# Recognition of a DUF5640 domain-containing protein by a nanobody

The target was a DUF5640 domain-containing protein from Bacilli: MSCFAFFTIFLLTACGASTQDNLQSQKWNVVATNGEAYTASFGQDTITFTFAGISMGFSYSIDGDVLTMERQDSDEGPISFNIEKNSDEYTFTAQTEDVKDQYGDLTLSEAK

The starting nanobody, numbered sequentially rather than by an antibody scheme, was: EVQLVESGGGLVQAGGSLRLSCVASGIGANVNSAAWYRQPPGNERDWVATIFGRIEMYADSVKGRFTVSRDNAKNTLYLQMNSLEPEDTATYYCWDYLNDIWGQGTLVTVSS

Here is the predicted structure of the unmutated complex.
């Protein structure tokens, strides 16, 4: 935490980066419980996944602790994950069994 | 160690069909990080198709003619090739891009 809180009765100077800001700040290694592994890069409104020598983009939004993403060039509907931060890692837990079966639960760690 | 073995290649007339298989074997083997590539005679290997979750991705030259699919119970990645053209003549490879393992390839020859 590096910022300032402002308007609390207790002295708080917290201006934390949002979850989206933190995700955007670096590339992530992703390991999925379905056995897939790849890298992810978060842009302003698009996630880019890189695998198999190619890249694929999803539009995304974060509302609270929920990430929703949708493939930009497909008729597949949106998919959603619950976000949890654990130290320097993020866990994206699939909201439905169908998403979990397809994509798994994701663990994101800093790309080294 | 994981091994990939392609099969299903052969000689076929233009307009014909073939189905290729890529079988993964060995401890921990799966096809979740496997993709199809091909190497036309005298040329470099080019990406053909991959599946990510349930998302099927194809090179422009094969869209609408080829279908990639996966049977995890059999550790097998398939490539259904329809409406074959002489330009599809190549050795077709399966690549495990997570472990950087290539199969030995299966030759497809499409005659005019």

All structures and outcomes described here came from computation, and none was measured in an experiment.

## The binder face around target Phe51 and Ala52

Round 1 made the edit A35D in CDR1, where the binder's alanine only grazed target Ala52. The variant came out behind the starting design, the first reference, in the prediction. It could not be placed reliably on the target, but a carboxylate would plausibly be costly to bury beside a nonpolar surface.

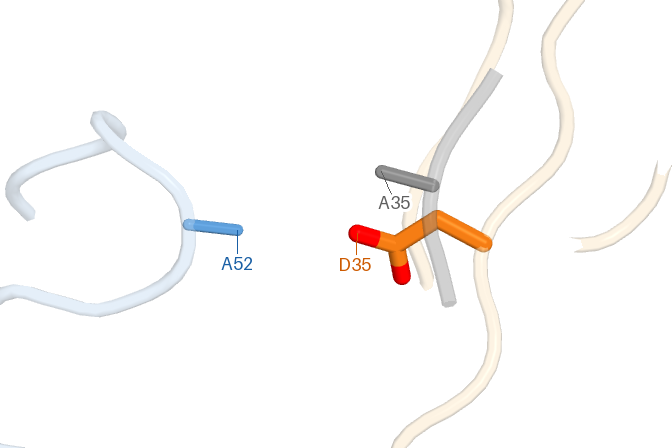
A35D beside target Ala52, with the old side chain in gray, the new one in orange and the target in blue. Throughout, dashed lines are the polar contacts of just the one model drawn; the text follows the consensus of the predictions, so the two can differ.

In round 2, Y97L replaced a CDR3 tyrosine that lay against target Phe51 and Ala52. The edit was predicted to diminish binding. No dependable model of the complex emerged, so the reason remained open.

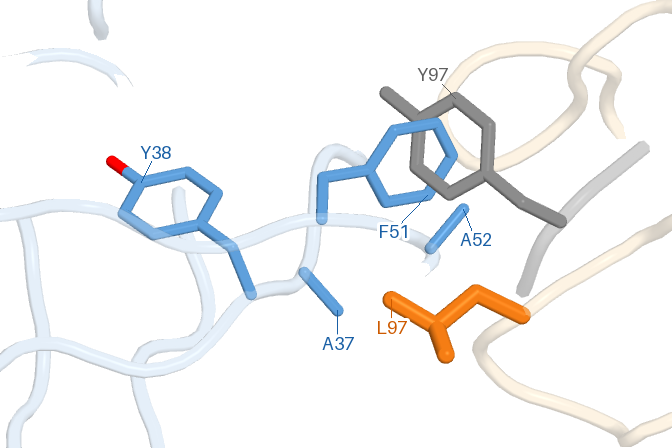
Y97L with target Ala37, Tyr38, Phe51 and Ala52.

Round 3 combined Y97G with F52Y in CDR2, where the binder's phenylalanine sat among target Tyr38, Phe49, Phe51 and Met56. The prediction put the pair behind the reference and left its placement uncertain. Losing the side chain at 97 or bringing a hydroxyl into a hydrophobic cluster could each have been responsible.

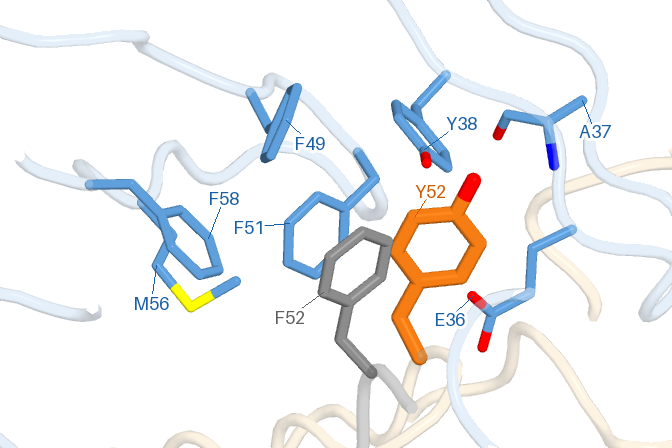
F52Y, laid onto the earlier design's pose, among target Tyr38, Phe49, Phe51 and Met56.

Round 4 tested W95Y, at a CDR3 tryptophan that rested on target Ala52. Predicted binding diminished. The new contacts could not be established, although the smaller, more polar ring may have covered this spot less well.

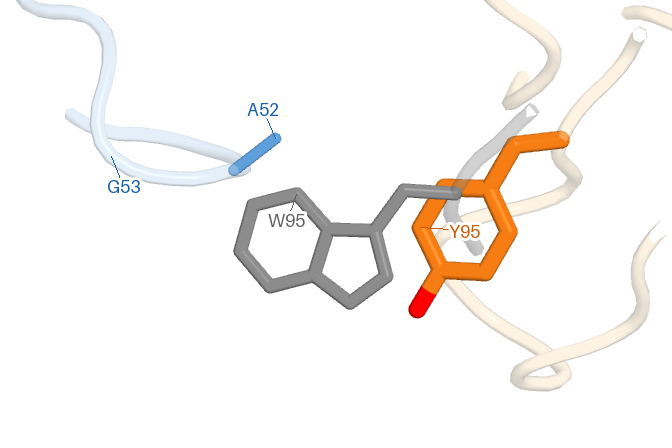
W95Y near target Ala52 and Gly53.

In round 5, Y97F removed just the hydroxyl from the binder ring that met target Phe51 and Ala52. This variant came out behind in the prediction, and the starting design remained the reference. No trustworthy pose was found, and the tyrosine had shown no hydrogen bond to the target that would explain the loss.

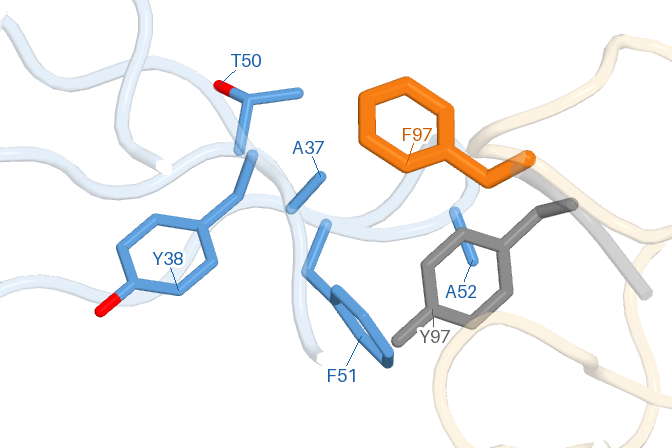
Y97F with target Ala37, Tyr38, Thr50, Phe51 and Ala52.

## CDR2 and CDR3 on the target's strands

Round 6 introduced G53L in CDR2, where the glycine formed a backbone hydrogen bond to target Glu36. The edit was predicted to boost binding, and the variant became the reference. Binder Leu53 kept that bond, added a backbone hydrogen bond to target Arg71, and settled among target Tyr38, Phe49, Met56, Phe58 and Tyr103. It probably filled a hydrophobic pocket that glycine had left empty.

The pose also shifted. Binder Asn32, Ala35 and Phe52 gained contacts with target Glu36, Phe51 and Thr50, respectively. In exchange, binder Tyr37 lost its hydrogen bond to the backbone of target Ala52, binder Met57 left target Phe51, and the salt bridge from binder Arg70 to target Glu36 broke.

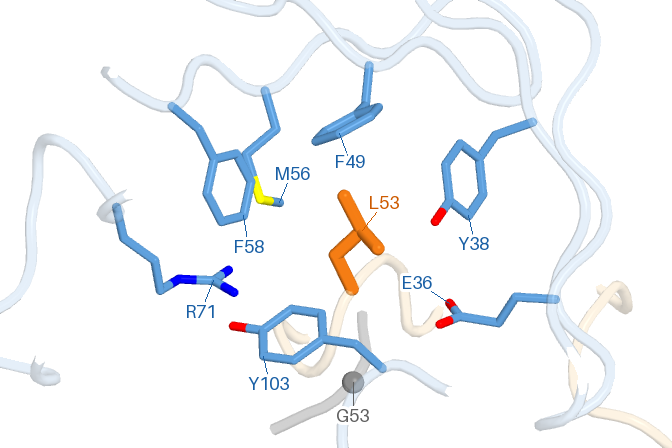
G53L with target Glu36, Tyr38, Phe49, Met56, Phe58, Arg71 and Tyr103.

Round 7 paired L53I, in that pocket, with I55A, at a CDR2 isoleucine that touched target Met56 and Arg71. The variant fell far behind in the prediction and had no reliable pose. A β-branched side chain may have fitted the pocket poorly, or alanine may have offered too little surface, but the two edits were not separated.

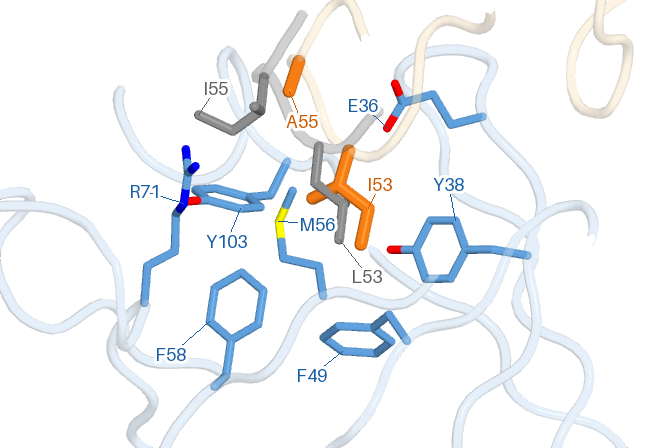
L53I and I55A with target Tyr38, Phe49, Met56, Phe58 and Arg71.

Round 8 made the edit Y97M in CDR3, whose tyrosine now lay against target Ala37 and Phe51. Binding was predicted to diminish. The methionine reached only target Phe51, and binder Asn32 lost its contact with target Glu36. The reduced coverage apparently outweighed any relief from binder Arg54 moving away from the like charge of target Arg71.

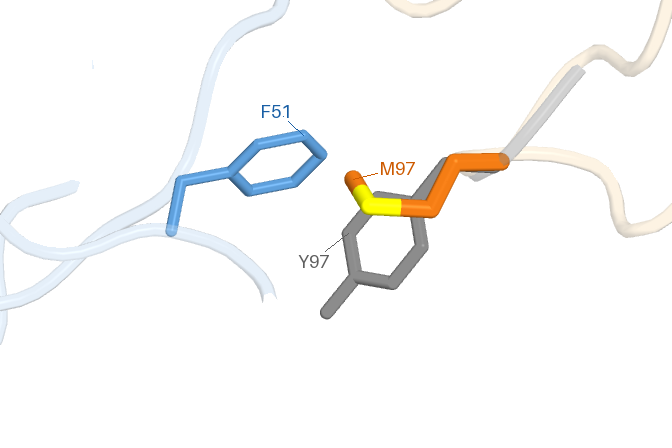
Y97M beside target Phe51, with the old binder laid onto the new pose.

In round 9, L53K replaced the leucine held among the target's aromatic rings and Met56. The prediction showed greatly diminished binding. The complex could not be modelled with confidence, but a charged amine would be expected to fare badly in so hydrophobic a site.

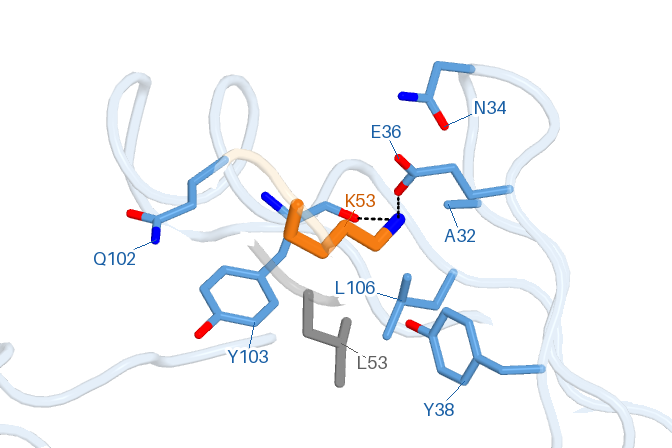
L53K with target Asn34, Glu36, Tyr38, Gln102 and Tyr103.

Round 10 brought together F52M and L98I. Binder Phe52 touched target Tyr38, Phe49, Thr50, Phe51 and Met56, while Leu98 in CDR3 leaned on target Ala37. The pair came out behind in the prediction. The methionine retained only target Tyr38 and Phe51, and the isoleucine scarcely reached target Ala37. Binder Arg70 regained its salt bridge, but binder Leu53 lost its bond to target Arg71, and binder Ala35 and Tyr97 parted from target Phe51 and Ala37, respectively. Looser packing was the likely cause, whichever edit produced it.

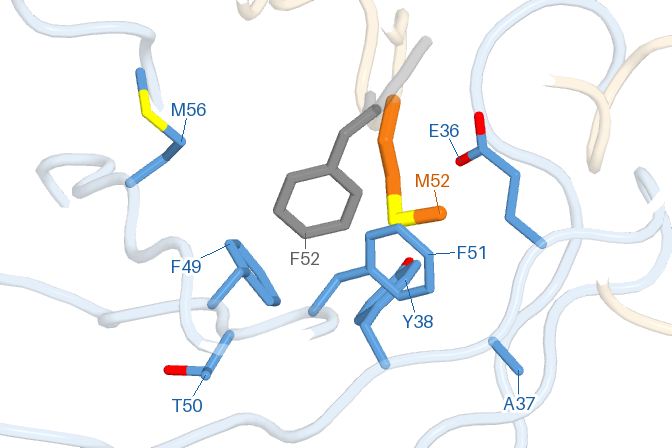
F52M among target Tyr38, Phe49, Thr50, Phe51 and Met56.

Round 11 tested I51T, at a CDR2 residue that only brushed target Glu36. The variant came out far behind in the prediction, without a credible pose. So marginal a contact could not explain this; the isoleucine may instead have supported the loop from within the nanobody.

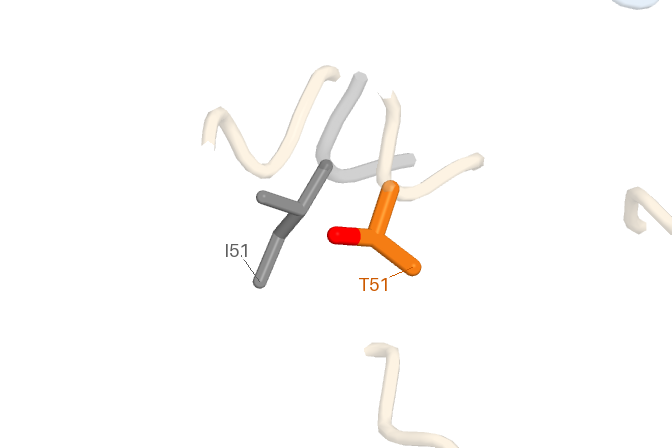
I51T, with no target residue close enough to be drawn.

## CDR1 and the flanks of the hydrophobic patch

Round 12 combined N32A in CDR1 with M57F in CDR2. Binder Asn32 had hydrogen-bonded to the backbone of target Asn34 and touched target Asn34, Gly35 and Glu36, while binder Met57 had met target Ile54. Together the edits were predicted to boost binding, and both entered the reference. The alanine gave up target Asn34 but stayed against Gly35 and Glu36, and the phenylalanine spanned target Ile54 and Met56. Binder Ile55 lost target Met56 and Arg71, and binder Arg54 moved clear of that arginine. Broader nonpolar cover or less charge repulsion may have helped, though neither edit could be credited alone.

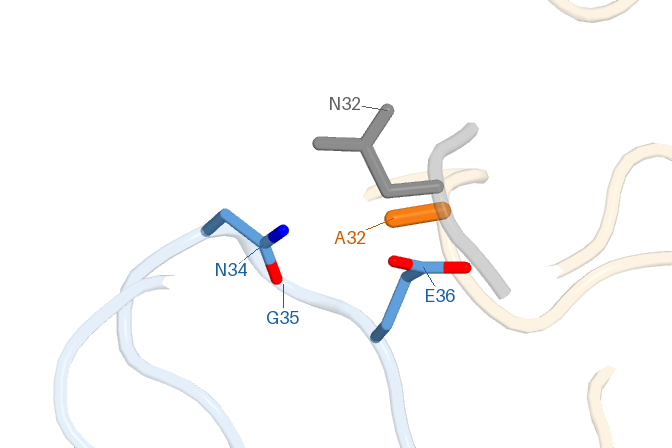
N32A beside target Asn34, Gly35 and Glu36.

Round 13 made the edits F52L and Y97R. Binder Phe52 by then contacted target Tyr38, Phe49, Thr50, Phe51, Ile54 and Met56, and binder Tyr97 contacted target Ala37, Tyr38 and Phe51. Predicted binding was essentially unchanged, and the reference stood. The leucine kept every partner except target Phe49, while the arginine preserved the tyrosine's contacts and added a hydrogen bond to target Asn29. Binder Ile55 recovered its contacts and binder Arg70 its salt bridge, but binder Leu53 lost its bond to target Arg71. Gains and losses seemed to cancel.

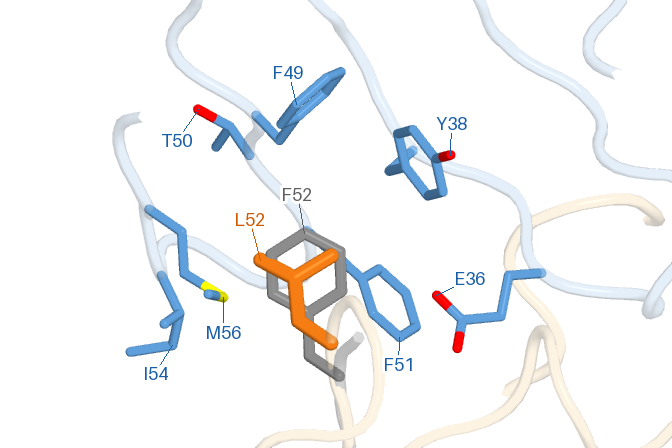
F52L among target Tyr38, Phe49, Thr50, Phe51, Ile54 and Met56.

Round 14 changed CDR1 with S33R and A35G. The serine had only skimmed target Gly35, Ala37 and Phe51, whereas the alanine sat against target Phe51. The variant came out about level in the prediction and was not kept. Binder Arg33 hydrogen-bonded to the backbone of target Gly35 and touched target Phe51, but the new glycine made no lasting contact. Binder Tyr97 lost target Ala37 and Tyr38, binder Ile55 regained target Met56, and binder Arg54 met target Tyr103 while nearing target Arg71. One edit may have offset the other.

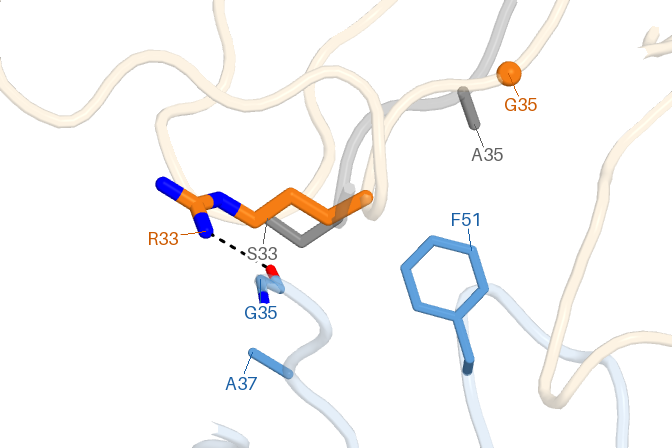
S33R and A35G with target Gly35, Ala37 and Phe51.

Round 15 applied S33R alone to the same lightly engaged serine. It came out ahead in the prediction and was carried into the reference. The arginine bonded to the backbone of target Gly35 and lay along target Glu36 and Ala37, although binder Arg54 again approached target Arg71. The long side chain probably bridged a gap that serine could not. Comparison with round 14 suggested that A35G had cancelled this benefit, perhaps by removing the methyl group beside target Phe51.

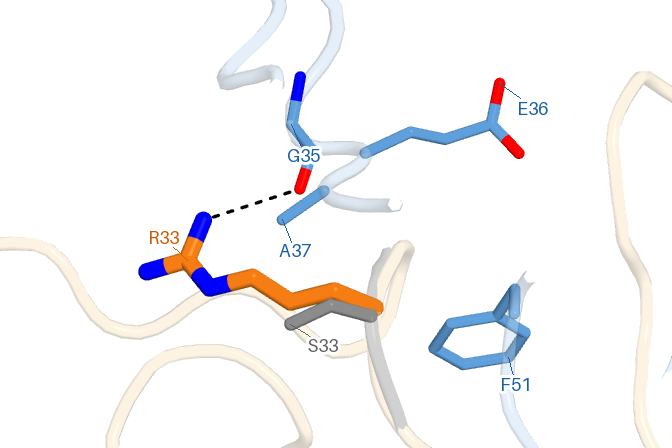
S33R with target Gly35, Glu36, Ala37 and Phe51.

Round 16 joined A35V, at the alanine facing target Phe51, with Y97F, at the tyrosine covering target Ala37, Tyr38 and Phe51. The prediction showed no clear change, and neither edit was retained. The valine still touched target Phe51, the phenylalanine met target Ala37, Phe51 and Ala52, and binder Arg33 lost target Glu36 and Ala37. Since Y97F alone had been unfavorable in round 5, its effect may have depended on the shifted pose or the accompanying valine.

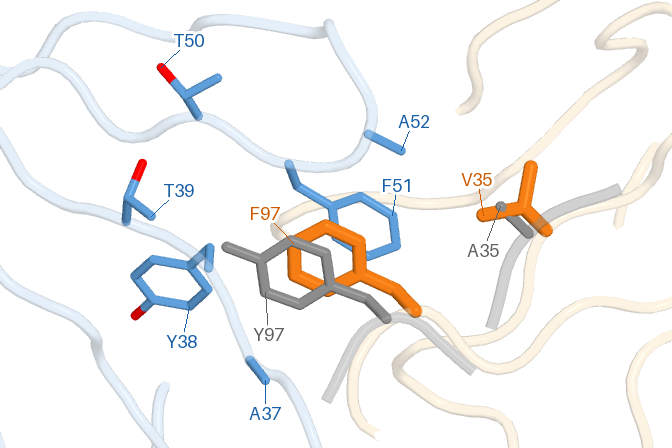
Y97F and A35V with target Ala37, Tyr38, Phe51 and Ala52.

## The interface as a whole

The best design carried N32A, S33R, G53L and M57F. It came out far ahead of the start in the prediction, with a confidently modelled interface. Its sequence was: EVQLVESGGGLVQAGGSLRLSCVASGIGANVARAAWYRQPPGNERDWVATIFLRIEFYADSVKGRFTVSRDNAKNTLYLQMNSLEPEDTATYYCWDYLNDIWGQGTLVTVSS

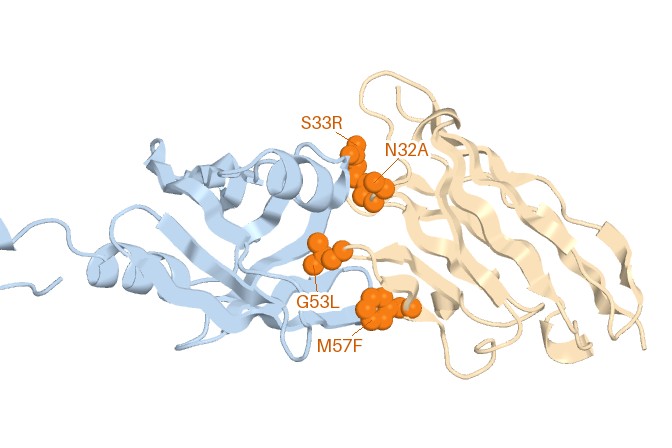
The whole final complex, with the target in pale blue, the binder in pale orange and the side chains that differ from the start as orange spheres.

The predictions favored a hydrophobic CDR2 at the center of the interface. Binder Leu53 occupied the pocket of target Tyr38, Phe49, Met56, Phe58 and Tyr103, with binder Phe52 spread across the adjoining strands. Phenylalanine at binder position 57, over target Ile54 and Met56, was favored jointly with alanine at 32. Around this core, the preferred binder had arginine at 33 to reach the backbone of target Gly35, a small nonpolar side chain at 35 against target Phe51, and tryptophan at 95 on target Ala52. Tyrosine was never bettered at 97, although arginine and phenylalanine drew level when paired with F52L and A35V, respectively.

The predictions weighed most heavily against lysine at binder position 53, threonine at 51, and L53I combined with I55A. They also disfavored aspartate or glycine at 35, tyrosine at 95, leucine or methionine at 97, and the pairs F52Y with Y97G and F52M with L98I.